The target was a DUF2188 domain-containing protein from Caulobacter, possibly a single domain of it, with the sequence: MPAASRNDVSRTVSTFPAVSLLRIEPLNGGWVLFCDRNALAQIFRSGAEAERQARRQARVLASCGFVPRLAVVDRAGNLTRVRL

The starting binder was an antibody Fv, numbered sequentially along each chain: VH: QVQLTESGPGLVAPSQSLSITCTVSGFSLTFYYIHWVRQPPGKGLEWLVVIRYDDRKNYNSALKSRLSISKDNSKSQVFLKMNSLQTDDTAMYYCAREGEDGYWGQGTTLTVSS VL: DIELTQSPATLSVTPGDSVSLSCRASQSVDFALHWYQQKSHESPRLLIKYAESLLSGIPSRFSGSGSGTDFTLSINSVETEDFGMYFCQQGNRVPLTFGGGTKLEIK

Modelled complex:
């Protein structure tokens, strides 16, 4: 049986390349970066800094076997994909 | 282990208001979005609303005038309220956690009838 | 609102058959298309997220493909536990919307 890993959310089926969405969303006076794979939100003053961090996290996710995807979410909740 | 459990009044008269509670365990509401979705008997699914970790909300515009959502992070509860109920609001109501793992509650039935 | 049209409405098959279920969006949803299974009197069960990502615990006979407006859920060698309703759902635009479903039933 596989041991729990950082890409194993208590599931028994292993090794599927799973899409992991990174989202950049506006806040009052700033931006937040979410990763659907974990619970930590990071706050940035600029969208450019949020995007740079998102690209760093995407590389980590890829090294863990995920397929990272990046999107910007507007205030209405709509997604726009950002090419990695 | 992650669980979501809906509870509500079951039967409500038309024109009254509904309050349904989603109680969560195994995770913190400070880190996850919660959605509400309903399903009329024998029909498809209708998305109602999402509440984000920071209390921002997005509503189905067709229902926005009658819906409100709130949460209490310390009690691990999300509250859905709906005003001016009509018989076509009769449905199973689900809460679901946004994320890669697809956790849904078992649902709670609302019947709107005289 | 983005309308999702699923076809066919009903598929009648014998266990062991392979099938494909279609979901078409009225405008692009990019990769934000998800597939659910729902059996009678149960909550929806997420099978595939982001068009092609199979959730842990879902049998490998399920697969998804597509992007933009045309999406397919495939089941290779249907098993008796696979009968039920299948819904697609888009997460690209608010309001989030579901397709009308495809019923997979035993012939």
């Amino acid at each position: 049986m596989p041991a729990a890993s950082r890409n194993d959310v208590s599931r028994t089926v292993s090794t599927f390349p799973a899409v992991s969405l990174l989202r950049i969303e506006p806040l009052n006076g700033g931006w937040v970066l979410f990763c659907d794979r974990n619970a930590l939100a990071q706050i940035f003053r600029s969208g450019a800094e949020a995007e740079r961090q998102a690209r760093r996290q995407a590389r980590v996710l890829a090294s863990c076997g995920f397929v990272p995807r990046l999107a910007v979410v507007d205030r209405a909740g709509n997604l726009t994909r950002v090419r990695l | 282990q992650v669980q979501l459990t809906e509870s509500g009044p079951g039967l409500v008269a038309p024109s009254q208001s509904l309050s349904i509670t989603c109680t969560v365990s195994g995770f913190s509401l400070t880190f996850y979005y919660i959605h509400w979705v309903r399903q009329p008997p024998g029909k498809g699914l209708e998305w109602l609303v999402v509440i984000r970790y920071d209390d921002r909300k997005n509503y189905n515009s067709a229902l926005k005038s009658r819906l409100s959502i709130s949460k209490d992070n310390s009690k691990s509860q999300v509250f859905l309220k709906m005003n001016s109920l009509q018989t076509d609001d009769t449905a199973m109501y689900y809460c679901a956690r946004e994320g890669e793992d697809g956790y849904w509650g078992q649902g709670t039935t609302l019947t709107v009838s005289s | 609102d983005i309308e999702l049209t699923q076809s066919p409405a009903t598929l009648s098959v014998t266990p062991g058959d392979s099938v494909s279920l279609s979901c078409r969006a009225s405008q692009s949803v990019d990769f934000a298309l998800h597939w659910y299974q729902q059996k009678s009197h149960e909550s929806p069960r997420l099978l595939i997220k982001y068009a092609e990502s199979l959730l842990s615990g879902i049998p490998s006979r399920f697969s998804g493909s597509g992007s933009g407006t045309d999406f397919t859920l495939s089941i290779n060698s249907v098993e008796t536990e696979d009968f039920g309703m299948y819904f697609c759902q888009q997460g690209n635009r608010v309001p989030l919307t579901f397709g009308g479903g495809t019923k997979l039933e035993i012939k």

The site comprised strands and adjoining loops of the target. The light chain covered target Val19, Leu21, Arg69 and the stretch from Gly77 to Arg81, while the heavy chain met target Arg23, Glu25, Phe34 and Arg37. All structures and effects described here were computed, with the predicted interface as the basis for ranking, and none was measured.

The first step mutated light Asn92 to Lys. The asparagine had made a backbone-to-backbone hydrogen bond with target Leu79. The variant ranked far lower than the start and had no reliable predicted pose. A backbone bond should survive such an exchange, so the contacts did not explain the drop.

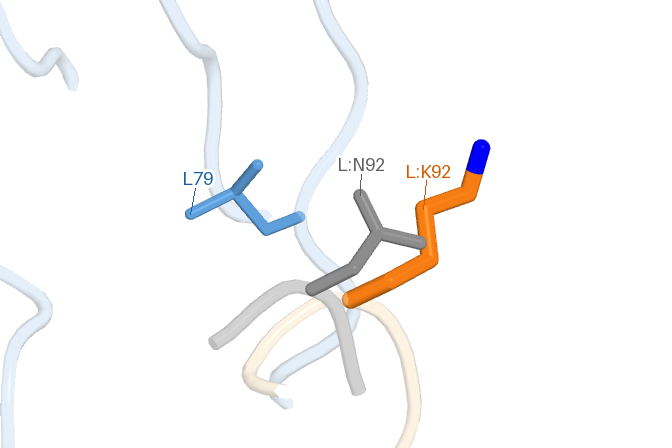
Light Asn92 to Lys beside target Leu79, with the old side chain gray, the new one orange and target residues blue. In every panel, a dashed line is a polar contact in that particular model; only those that persist from model to model count as bonds in the text.

Light Ser53, which lay against target Val19 and hydrogen-bonded to its backbone, was next changed to Thr. This ranked worse. The threonine only grazed target Pro17 and Val19, and although the heavy chain gained contacts, the missing hydrogen bond may have mattered more.

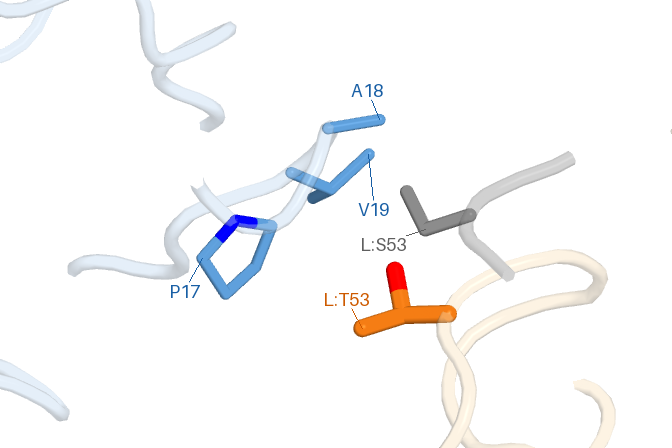
Light Ser53 to Thr, with target Pro17, Ala18 and Val19.

The third step took light Ala32 to Val, at a position with no consistent target contact. The variant outperformed the start in silico and became the running best. The valine brushed target Leu79, light Phe31 reached target Val19 and heavy Tyr32 met target Ala39, though heavy Tyr53 left target Phe34. The larger nonpolar side chain perhaps helped seat the light chain on this hydrophobic surface.

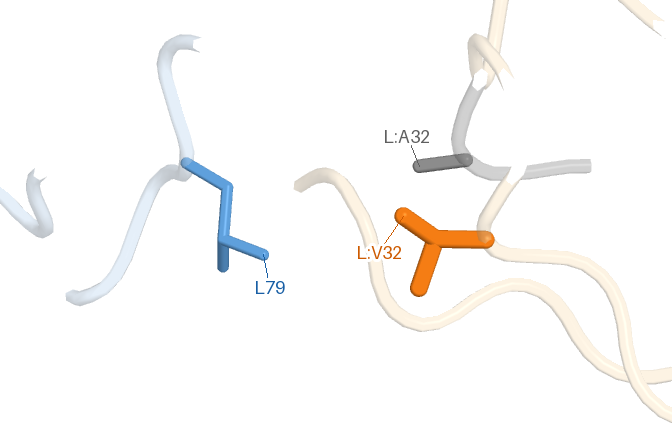
Light Ala32 to Val near target Leu79.

Light Asn92 to Lys was then tried in the Val32 background, where the asparagine still bonded to target Leu79 through its backbone. The ranking was essentially unchanged, and the mutation was not kept. Lysine retained that bond and added another to the same backbone, while light Val32 packed against the leucine and light Glu52 paired with target Arg69. Tolerance of lysine thus appeared to depend on Val32.

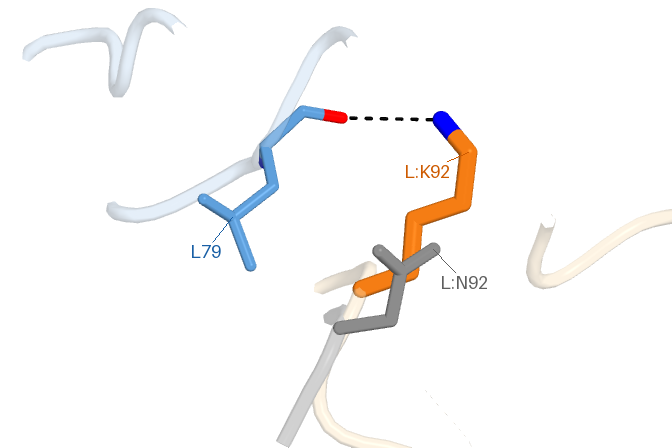
Light Asn92 to Lys, shown with target Leu79.

Light Ser53 to Thr was also revisited, the serine now resting on target Ala18 and bonding to the backbone of target Val19. The variant ranked level with the running best and was set aside. Threonine reproduced both contacts, presumably because it also carries a hydroxyl, although heavy Arg56 lost its bond to target Pro26.

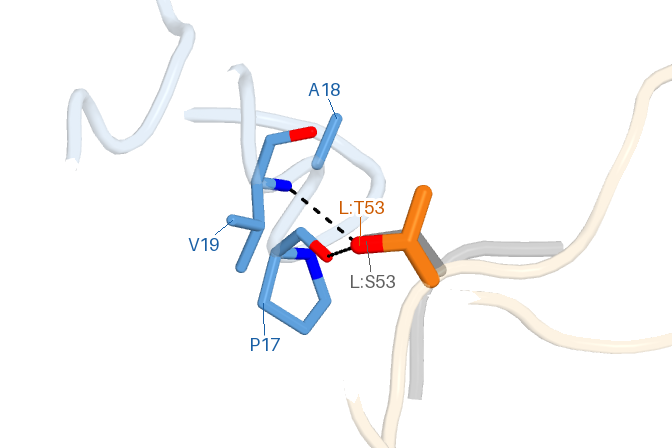
Light Ser53 to Thr alongside target Pro17, Ala18 and Val19.

The sixth step combined heavy Arg56 to Tyr, light Tyr50 to Ser and light Asn92 to Trp. The arginine and asparagine had bonded to the backbones of target Pro26 and Leu79, respectively, while the tyrosine covered target Val19 and Leu21 and hydrogen-bonded to target Asp36. The combination ranked much worse, and no dependable pose emerged. Removing the tyrosine ring was a plausible cause, but the three effects could not be separated.

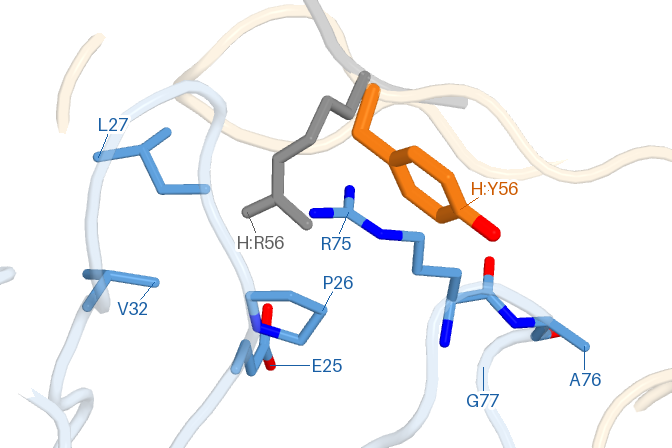
Heavy Arg56 to Tyr, overlaid on the earlier design's pose, with target Glu25, Pro26 and Arg75 among the residues drawn.

Heavy Arg56 to Lys, light Ser56 to Lys and light Gly91 to Ser followed together. The arginine had bonded to the backbone of target Pro26, the serine had no regular contact, and the glycine skimmed target Leu79. Predicted binding hardly moved, and none was retained. Heavy Lys56 lacked the bond and sat near the like charge of target Arg75, while contacts at both light positions stayed as they were.

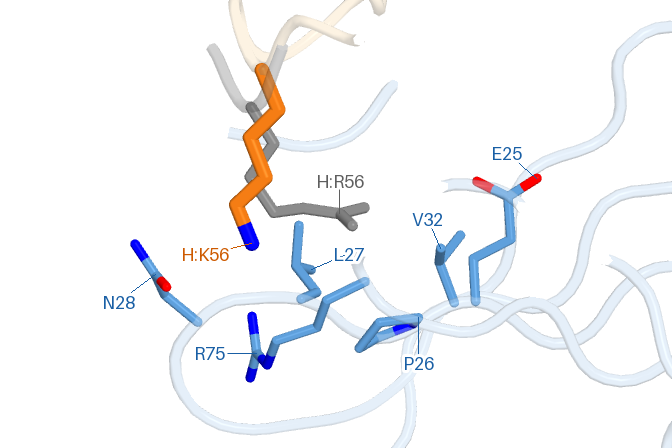
Heavy Arg56 to Lys near target Glu25, Pro26 and Arg75.

Heavy Phe31, in light contact with target Phe34, Ala39 and Leu40, was then mutated to Asn. The variant ranked about the same and was not adopted. Asparagine still grazed the first two, suggesting that the ring had contributed little.

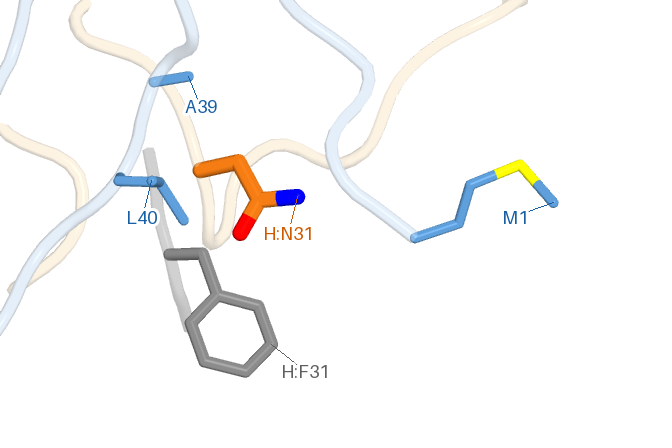
Heavy Phe31 to Asn, with target Met1, Ala39 and Leu40.

In the ninth step, light Arg93, which packed against target Asn78, became Met. This was predicted to diminish binding sharply. Methionine scarcely reached the asparagine, and the pose shifted. The long, polar arginine may have helped hold the antibody's orientation.

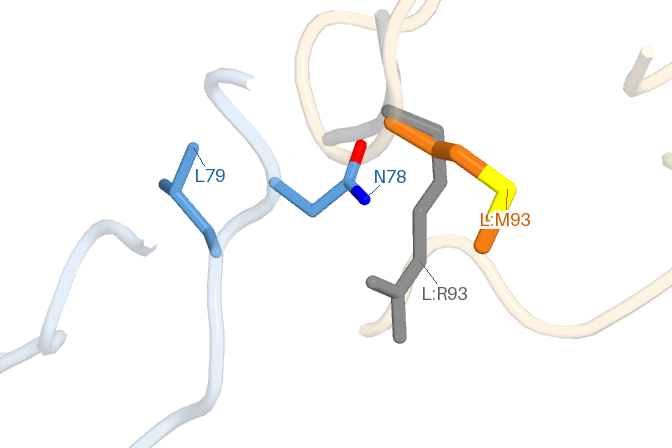
Light Arg93 to Met beside target Asn78 and Leu79.

Light Tyr50 to Phe removed the hydroxyl from the residue that covered target Val19 and Leu21 and bonded to target Asp36. The variant ranked far below the running best and could not be placed with confidence. Since the ring remained, the hydrogen bond was probably important.

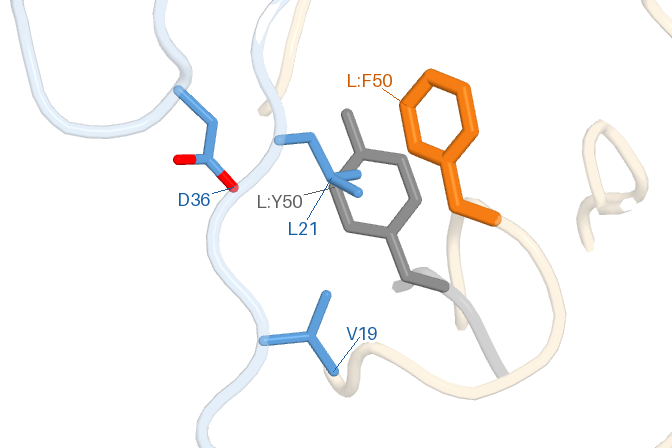
Light Tyr50 to Phe, with target Val19, Leu21 and Asp36.

Heavy Glu100 was next replaced by Tyr. The glutamate had packed on target Asp36 and Arg37, forming a salt bridge with the arginine while lying near the aspartate's negative charge. The variant was predicted to bind more tightly and became the running best. Tyrosine packed on both residues and hydrogen-bonded to the arginine; light Tyr50 also settled against target Asp36, while light Ser53 left target Ala18. A neutral ring likely suited this mixed-charge loop by keeping contact without repulsion.

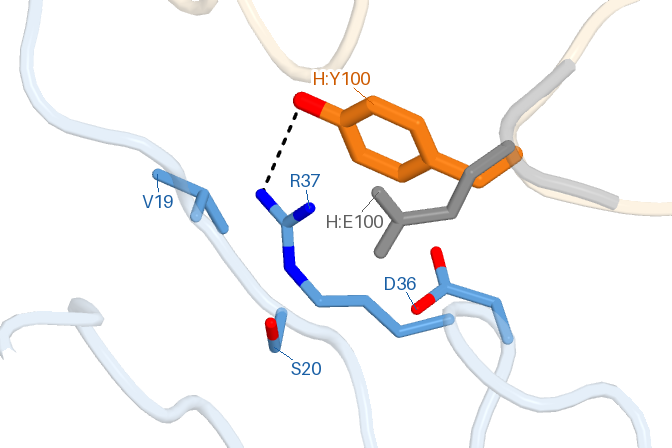
Heavy Glu100 to Tyr near target Asp36 and Arg37.

The twelfth step mutated light Tyr50 to Asp, where the tyrosine now lay against target Val19, Leu21 and Asp36 and still bonded to the last. It underperformed badly in silico, with no trustworthy pose. Like serine and phenylalanine, aspartate could not offer both a ring and a far-reaching hydroxyl, and it may also have repelled target Asp36.

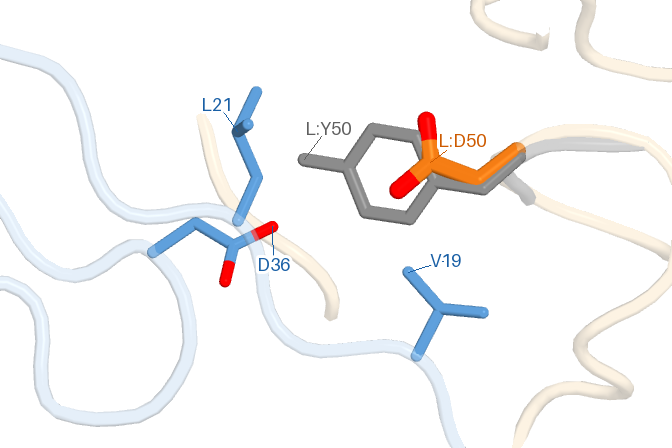
Light Tyr50 to Asp, overlaid on the earlier design's pose, with target Val19, Leu21 and Asp36.

Light Asp30 to Asn, light Leu54 to Tyr and light Asn92 to Lys were then made together. The aspartate had formed a salt bridge with target Arg81, the leucine had no lasting contact, and the asparagine bonded to the backbone of target Leu79. The variant ranked far lower, and its pose was uncertain. Losing the salt bridge may have contributed, though no mutation was isolated.

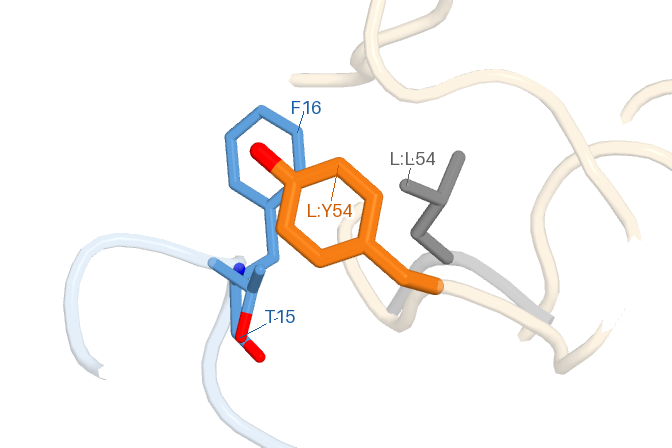
Light Leu54 to Tyr, overlaid on the earlier design's pose, with target Thr15 and Phe16.

Light Phe31, which packed against target Leu21, Arg69 and Arg81, was enlarged to Trp. Binding was predicted to be weaker. Tryptophan kept the first two contacts but lost target Arg81, as did the light Asp30 salt bridge, and heavy Tyr53 left target Ala41. The bulkier ring probably disturbed the arrangement around Arg81.

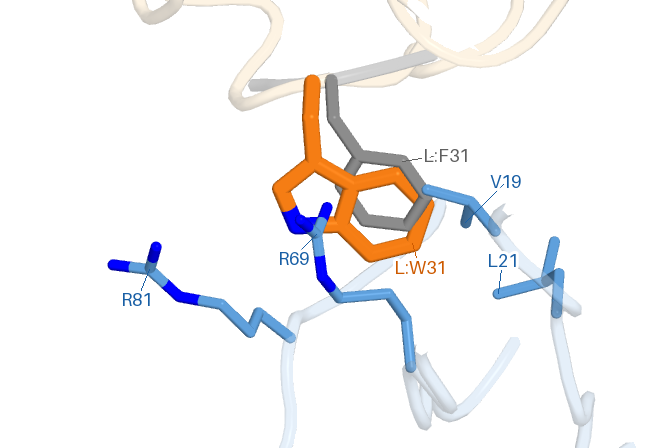
Light Phe31 to Trp among target Val19, Leu21, Arg69 and Arg81.

The fifteenth step joined heavy Asp54 to Gly, light Ser53 to Thr and light Asn92 to Lys. The aspartate had rested on target Leu27, and the serine and asparagine had bonded to the backbones of target Val19 and Leu79, respectively. The combination ranked higher and became the running best. Glycine made no steady contact, threonine bonded to the backbones of target Pro17 and Val19 and packed on Ala18, and lysine added a bond to the Leu79 backbone. Heavy Tyr33 and Tyr53 gained packing on target Phe34, and the latter also on target Ile43. Removing a charge beside this nonpolar patch may have let the rings approach, but the credit belonged to the three mutations jointly.

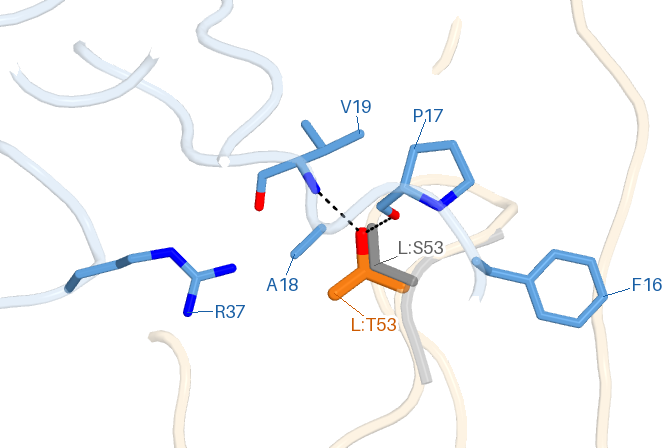
Light Ser53 to Thr, with target Phe16, Pro17, Ala18, Val19 and Arg37.

This design was the best overall and ranked far above the start, with a confidently predicted interface. It carried heavy Gly54 and Tyr100 and light Val32, Thr53 and Lys92: VH: QVQLTESGPGLVAPSQSLSITCTVSGFSLTFYYIHWVRQPPGKGLEWLVVIRYGDRKNYNSALKSRLSISKDNSKSQVFLKMNSLQTDDTAMYYCAREGYDGYWGQGTTLTVSS VL: DIELTQSPATLSVTPGDSVSLSCRASQSVDFVLHWYQQKSHESPRLLIKYAETLLSGIPSRFSGSGSGTDFTLSINSVETEDFGMYFCQQGKRVPLTFGGGTKLEIK

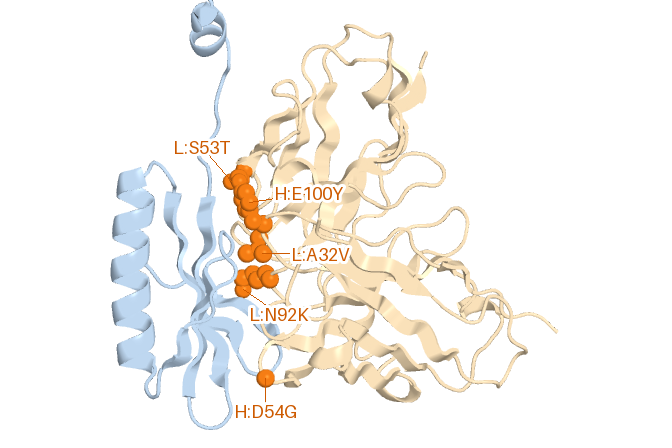
The final complex, with the target pale blue, the binder pale orange and side chains that differ from the start as orange spheres.

The predictions favored tyrosine at light 50, covering target Val19 and Leu21 while bonding to Asp36, and phenylalanine at light 31, beside an aspartate at light 30 paired with target Arg81. They also favored valine at light 32, arginine at light 93 and a neutral, hydrogen-bonding ring at heavy 100 against target Asp36 and Arg37. Exposed target backbone was met by light Thr53 and Lys92, which improved the ranking only in combination with heavy Gly54. Heavy Tyr33 and Tyr53 covered target Phe34, and heavy Arg52, Arg56 and Glu98 paired with target Glu25 and Arg23, although these contacts were not tested individually. The predictions argued against replacing light Tyr50 or Arg93, enlarging light Phe31, or introducing light Thr53 or Lys92 while light 32 remained alanine.